The target is a DUF86 domain-containing protein from Brevundimonas.

Target sequence: MSRRPVRALLQDIVDYGEEAVATVADLDGDAILAERFREHAVLRTVQIVGEASAQILQVRPQGIEGLALRDAAGLRNILVHGYAKARMDRVVIIVRRDVVALVNAAKAALATGEDYE

Starting minibinder sequence: MSERSEPIYANFSAEQLARLITNAAQQIASYLREEGDTPEGREKIADLAEEIEELSEALRRALAREAAA

Folding the sequences together gives this model.
């Protein structure tokens, strides 16, 4: 499939964002870095959330009300693999605050039934 | 199933795991384009390659699950 529908991209934000939150759990950055698969999953899921957000903005440059899509798209640049290893404490904060807020807003957008195309 | 990584990969479909692989590979390509000639840069690329190996194993398991369904 060459382009995913906006509702599928919103669902990606929910699914991968919830996985990022679950992967962080109640751990601090050092505990996450101690588990290689967990570290990889946190970084990769956040990257997918950022990419989905960027793709929504390509279809809808005005965004969707209530979703901080531009900030979320920016996560692709902040969470470069080597950088995130040095700043996992910051990544944890981003997931618990910003990703959670984005997931909740994406769920609300999906609940409207609009296709946002 | 008691392994620490299981919840992370077990819920993803083969298609979703392929998307994670693509995302990781794109990071390697971008890094090589920007400069990956240092020992530190090569180590970071090797780490990403190892992540792709992990995801590829998960993908094979997901394909087997889906074929059995």
């Amino acid at each position: 499939m060459s382009r995913r529908p906006v509702r599928a991209l919103l669902q990606d934000i929910v699914d991968y964002g919830e996985e990022a939150v679950a992967t962080v759990a109640d751990l601090d950055g050092d505990a996450i870095l101690a588990e290689r698969f967990r570290e990889h999953a946190v970084l990769r899921t956040v990257q997918i959330v950022g990419e989905a957000s960027a793709q929504i903005l390509q279809v809808r440059p005005q965004g969707i009300e209530g979703l901080a899509l531009r900030d979320a798209a920016g996560l692709r640049n902040i969470l470069v693999h080597g950088y995130a290893k040095a700043r996992m404490d910051r990544v944890v904060i981003i997931v618990r605050r910003d990703v959670v807020a984005l997931v909740n807003a994406a769920k609300a957008a999906l609940a409207t039934g609009e296709d946002y195309e | 199933m008691s392994e620490r990584s299981e919840p992370i990969y077990a819920n993803f479909s083969a298609e979703q795991l392929a998307r994670l692989i693509t995302n990781a590979a794109q990071q390697i390509a971008s890094y090589l384009r920007e400069e990956g000639d240092t020992p530190e840069g090569r180590e970071k690329i090797a780490d990403l390659a190892e992540e792709i190996e992990e995801l590829s194993e998960a993908l094979r398991r997901a394909l087997a699950r889906e074929a059995a369904a």

Every structure and effect described here is a computational prediction, with no experiment to confirm it.

The first candidate carries L20M, in the binder's second helix, and the calculation strongly favors it over the starting sequence. Leu20 lies against Tyr16, Arg44 and Ile48 of the target, while Met20 keeps Arg44 and Ile48 but not, in this model, Tyr16. No new partner accounts for the gain, so my inference is that a flexible, unbranched, nonpolar chain fits this surface better than the forked tip of leucine. This candidate becomes the working design.

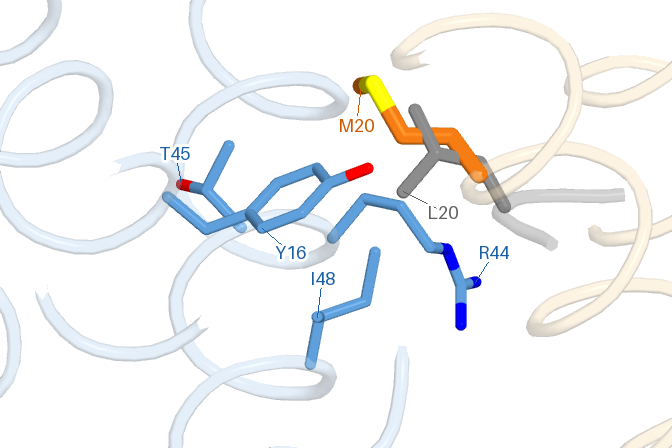
The L20M site, with the old side chain in gray, the new one in orange, and target residues Tyr16, Arg44, Thr45 and Ile48 in blue. Each close-up shows one of several predicted models, with close polar atoms joined by dashes; the description keeps to bonds found in a majority of the models.

With E51Y, in the third helix, predicted binding is greatly reduced. In the working design, Glu51 rests against the target's His40 and forms a salt bridge with its Arg44. With tyrosine there, the binder has no reliable placement on the target. Losing the negative charge is a likely cause, though the bulk of the ring could also matter. Glu51 stays.

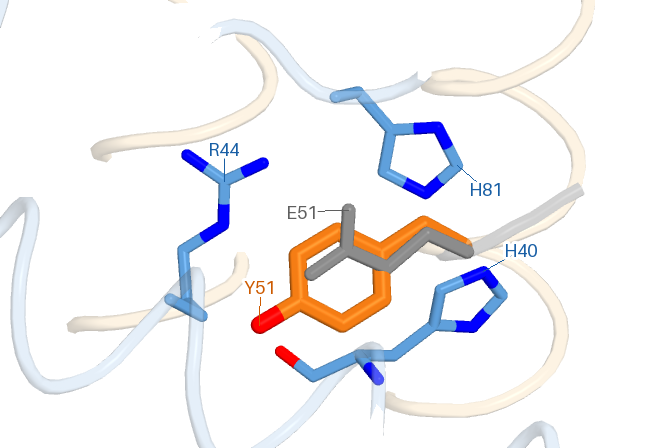
E51Y laid onto the earlier design's pose, beside target residues His40, Arg44 and His81.

Back in the second helix, M20K is strongly disfavored. The binder's Met20 sits against target Arg44 and Ile48, whereas the lysine candidate yields no dependable complex to inspect. Lysine is also long and unbranched, but it ends in a positive charge, which presumably suits neither a neighboring arginine nor the hydrocarbon surface of an isoleucine. The working design keeps methionine.

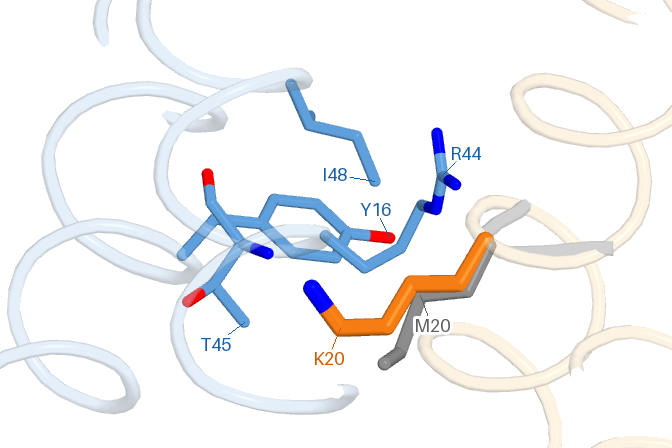
M20K superimposed on the earlier design's pose, with target Tyr16, Arg44, Thr45 and Ile48.

E51D shortens a third-helix side chain by one methylene, and predicted binding is sharply reduced. Glutamate reaches His40 and Arg44 on the target, but with aspartate the binding arrangement becomes uncertain. Since the negative charge is conserved, charge alone appears insufficient. The carboxylate probably needs the full length of glutamate to meet the arginine, and the edit is dropped.

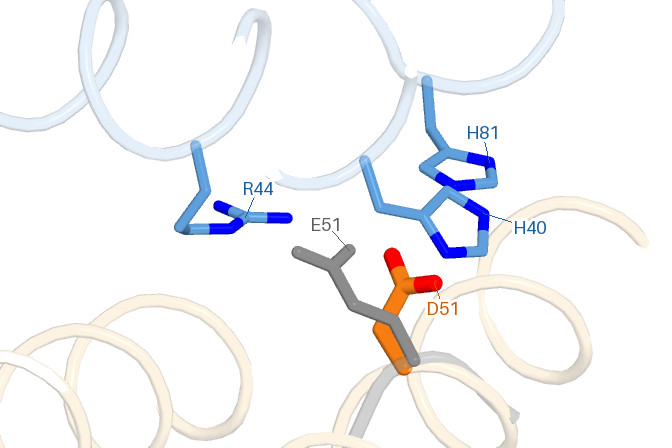
Target residues His40, Arg44 and His81 around E51D, shown in the earlier design's pose.

The calculation strongly disfavors Q16L, near the start of the second helix. The binder's Gln16 lies against the target's Tyr16, and so does the leucine, so the contacts do not explain the loss. One possibility is that this spot, close to the target's acidic Asp15 and Glu19, prefers a side chain capable of hydrogen bonding. Gln16 is retained.

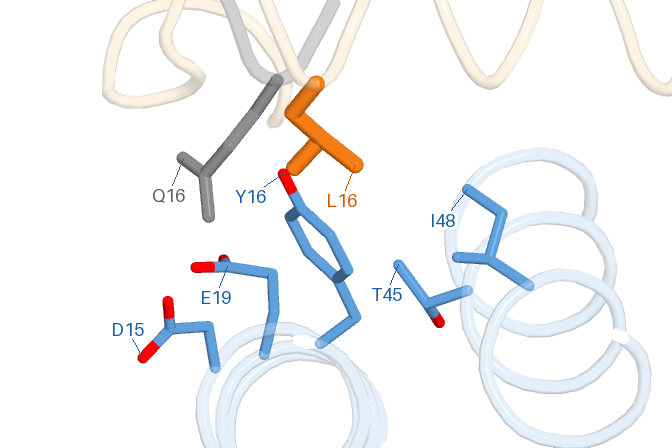
Q16L with target residues Asp15, Tyr16, Glu19, Thr45 and Ile48.

One turn along the same helix, R19Q greatly reduces predicted binding. The binder's Arg19 forms a salt bridge with target Asp12 while sitting close to the like charge of target Arg4. Glutamine would remove both the attraction and the repulsion, and this candidate cannot be placed with confidence. I take that to mean the salt bridge is worth more than the nearby positive charge costs. The working design holds on to Arg19.

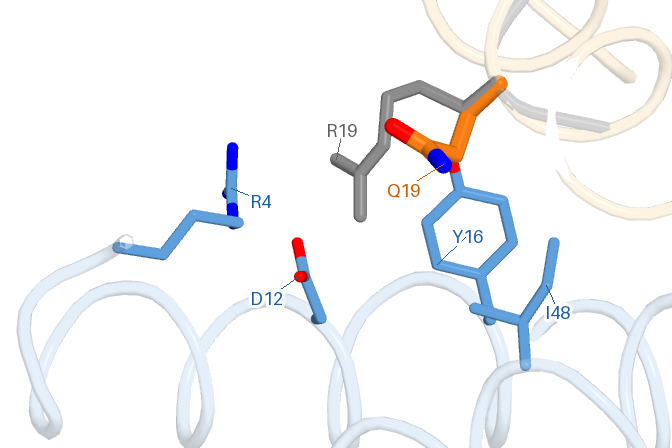
R19Q overlaid on the earlier design's pose, near target Arg4, Asp12, Tyr16 and Ile48.

In the first helix, I8K is heavily disfavored. The binder's Ile8 nestles against Phe37 and Arg38 of the target, and the lysine candidate has no well-defined bound position. An aromatic ring and the aliphatic stem of an arginine make good company for isoleucine, whereas lysine would bring a positive charge toward a group that already carries one. That mismatch is the likely problem, and Ile8 remains.

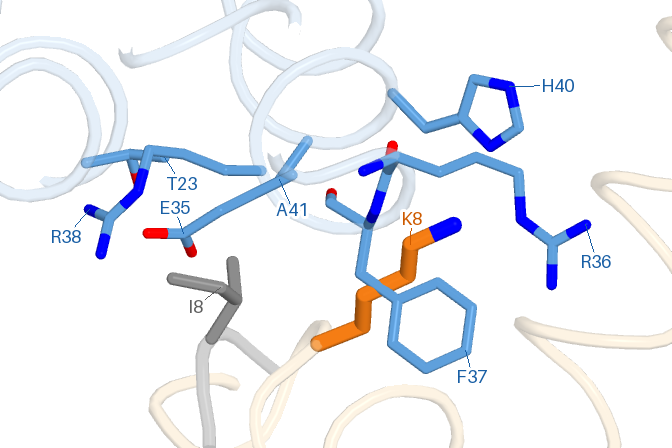
I8K placed in the earlier design's pose, with target residues including Glu35, Phe37, Arg38 and Ala41.

Predicted binding is essentially unchanged by R4M, near the binder's amino terminus. Neither the arginine nor the methionine at this first-helix position makes a consistent contact with the target in this comparison. That is probably why removing a charge matters so little here. The edit is not carried forward.

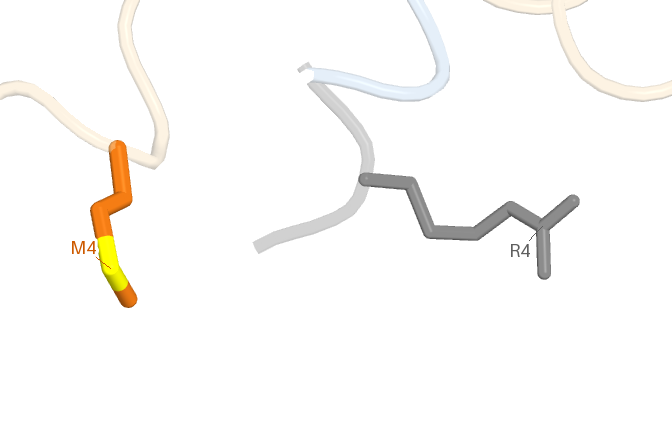
R4M with the old binder laid onto the new pose and no target residue close enough to draw.

At the neighboring position, S5M improves predicted binding. The binder's Ser5 only grazes target Phe37, while Met5 packs properly against it. A longer, polarizable, nonpolar side chain is well suited to covering an aromatic ring, and that added coverage plausibly supplies the gain. The edit joins L20M in the working design.

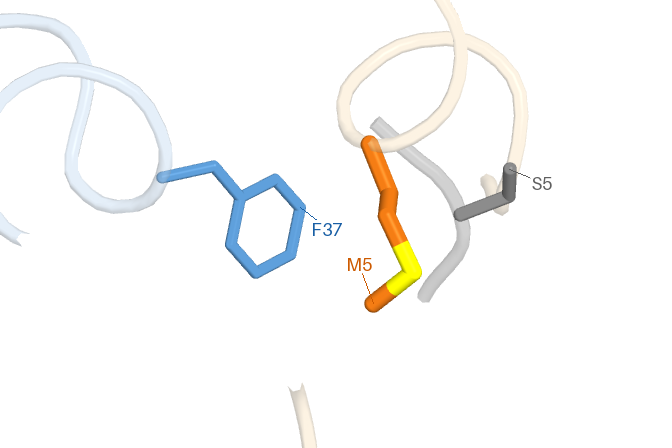
S5M next to the target's Phe37.

M20I, in the second helix, is strongly disfavored by the calculation. In the current working design Met20 touches Tyr16 as well as Arg44 and Ile48 of the target, but the isoleucine candidate gives no trustworthy arrangement. Both residues are hydrophobic, which points to shape. Isoleucine is shorter and branches right beside the backbone, so it may be unable to follow methionine's path among these side chains. Met20 is kept.

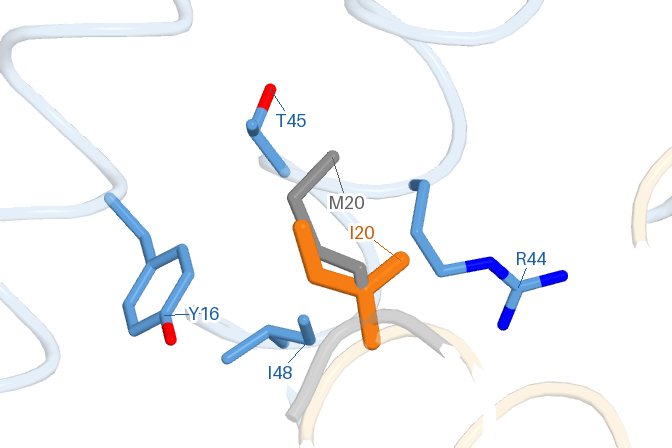
M20I among target residues Tyr16, Arg44, Thr45 and Ile48.

For I8R, in the first helix, the reduction in predicted binding is large. Where Ile8 lies against target Phe37 and Arg38, arginine leaves the binder's placement in doubt. Arginine can stack on aromatic rings, but there is no sign that this helps here. As with lysine, a long cationic side chain seems a poor substitute for compact nonpolar packing beside the target's Arg38, and the candidate is set aside.

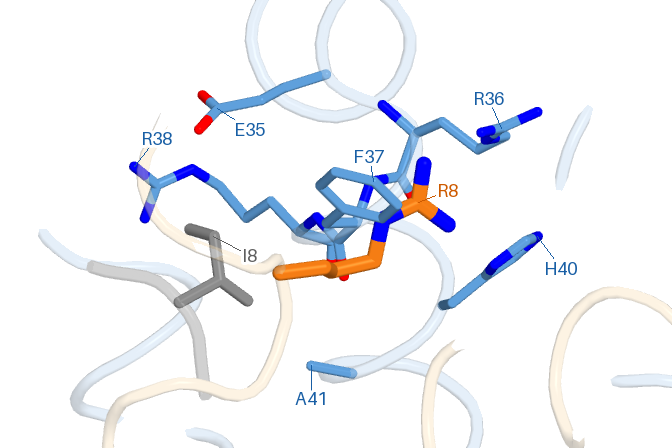
I8R laid onto the earlier design's pose, with target residues including Arg36, Phe37 and Arg38.

The calculation is indifferent to K44T, in the third helix. The binder's Lys44 hydrogen bonds to His81 in a target loop, and threonine only brushes that histidine. Elsewhere, binder Ala24 picks up a contact with target Arg44. Either the hydrogen bond contributes little or the new contact offsets its loss, and this candidate cannot separate the two. The working design stays as it is.

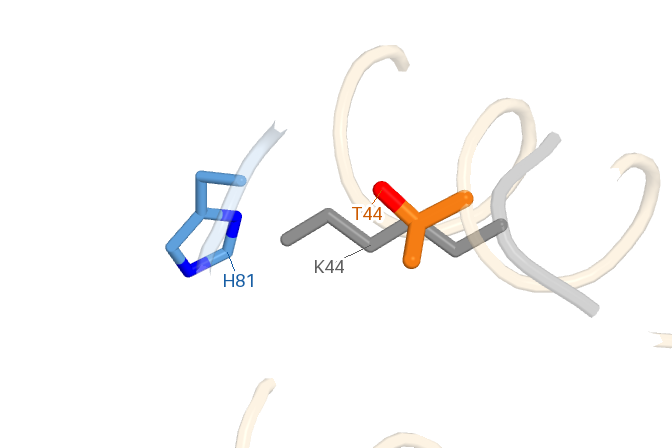
K44T beside His81 of the target.

Q16H, in the second helix, leaves predicted binding about the same. In the working design, Gln16 packs against target Tyr16 and also makes a backbone hydrogen bond with it. His16 lacks that bond but keeps the packing, touches target Asp15 and hydrogen bonds to target Glu19. This looks like an even trade and, set beside the leucine result, suggests that polar character matters here. With no advantage to histidine, Gln16 stays.

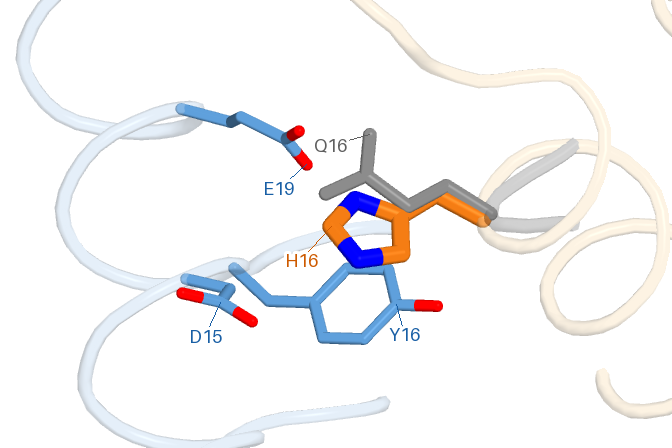
Q16H with the target's Asp15, Tyr16 and Glu19.

Trimming a first-helix side chain with I8A reduces predicted binding, though less severely than the charged replacements at that position. Ala8 still touches target Phe37 and Arg38, as Ile8 does, and binder Glu54 gains some packing against target Arg36. A methyl group buries much less surface than isoleucine, which probably explains why keeping the same partners is not enough. The edit is not adopted.

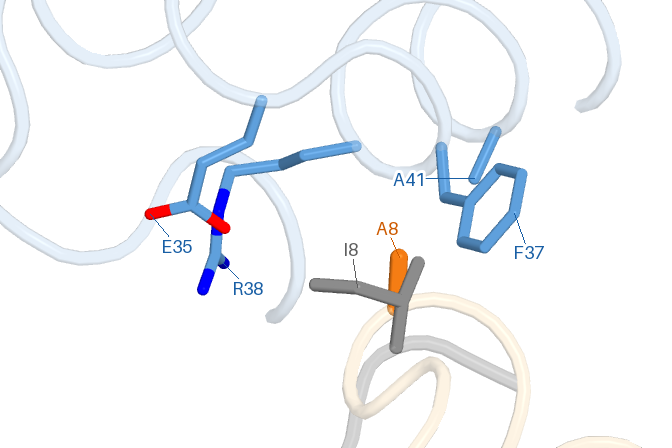
I8A near target residues Glu35, Phe37, Arg38 and Ala41.

The third-helix edit E51L is disfavored by a wide margin. Leucine might in principle take over Glu51's packing against target His40, but it cannot form the salt bridge to target Arg44, and no convincing complex emerges. Taken with tyrosine and aspartate, this suggests that the position needs both the charge and the reach of glutamate, which the working design retains.

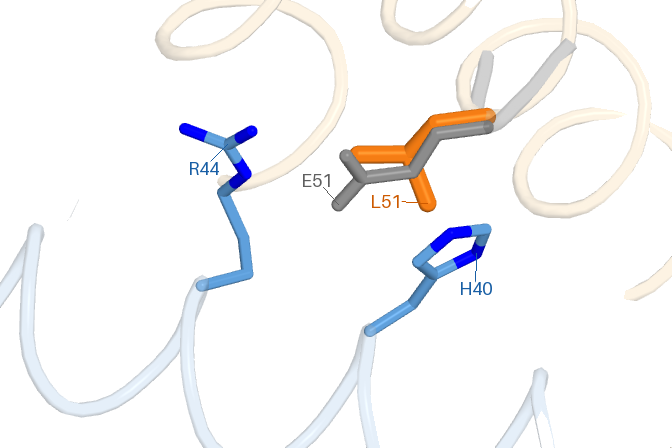
E51L superimposed on the earlier design's pose, with target His40 and Arg44.

With K44S, also in the third helix, predicted binding is effectively unchanged. Serine rests against target His81 without the hydrogen bond that lysine makes, and binder Ala24 again gains a contact with target Arg44. The resemblance to the threonine candidate suggests that the bond to the histidine is dispensable, at least with a small polar replacement. Lys44 is left in place.

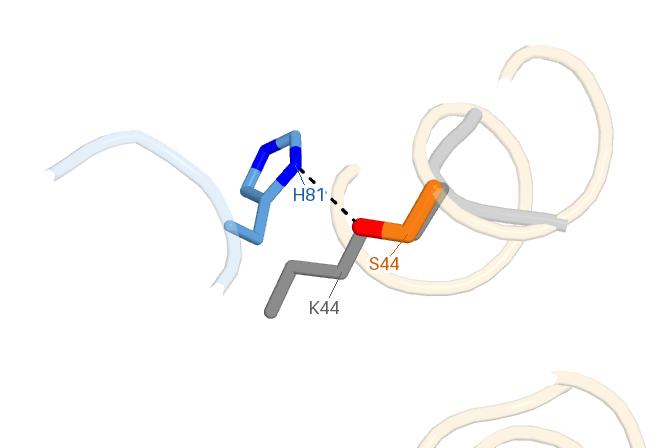
K44S alongside the target's His81.

The best design overall is the starting sequence with L20M and S5M. Its predicted binding is greatly improved over the start, and its interface is modelled with confidence.

Final sequence: MSERMEPIYANFSAEQLARMITNAAQQIASYLREEGDTPEGREKIADLAEEIEELSEALRRALAREAAA

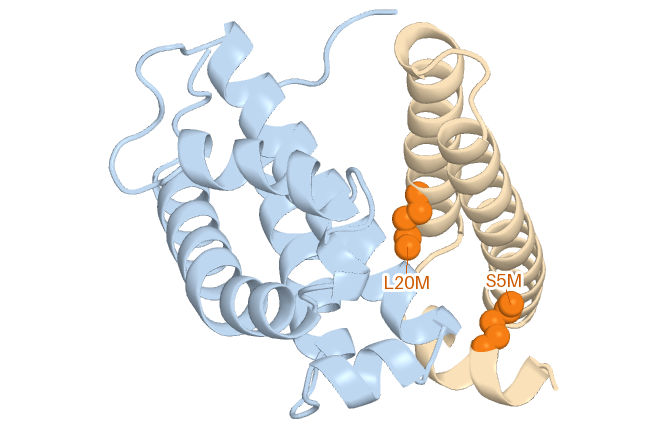
The whole final complex, with the target in pale blue, the binder in pale orange, and the side chains from S5M and L20M as orange spheres.

What the predictions favor against this target is well-fitted nonpolar packing at two patches, supported by salt bridges. At the patch formed by target Tyr16, Arg44 and Ile48, binder position 20 does best with methionine, while leucine, isoleucine and lysine all fare far worse. At the patch formed by target Phe37 and Arg38, the calculation prefers methionine to serine at binder position 5 and a substantial hydrophobic residue, isoleucine, at position 8. Shrinking that residue is costly, and making it positively charged is more so.

Among the binder's polar positions, the predictions favor Glu51 opposite target Arg44, where a shorter acid, an aromatic ring and an aliphatic chain are all to be avoided, and Arg19 opposite target Asp12. Binder position 16 accepts glutamine or histidine but not leucine, while positions 4 and 44 tolerate the replacements tried.

The rest of the modelled interface is untested by these edits. The binder's Tyr9 lies against target Phe37 and Ala41, and its Phe12 against target Glu19 and Thr45. Its Asn23 and Gln27 hydrogen bond to target Arg44, and its Glu50 and Glu54 pair with target Arg36. Of all the target's residues, I would watch Arg44 most closely, since the favored design meets it with nonpolar packing, hydrogen bonds and a full-length glutamate at once.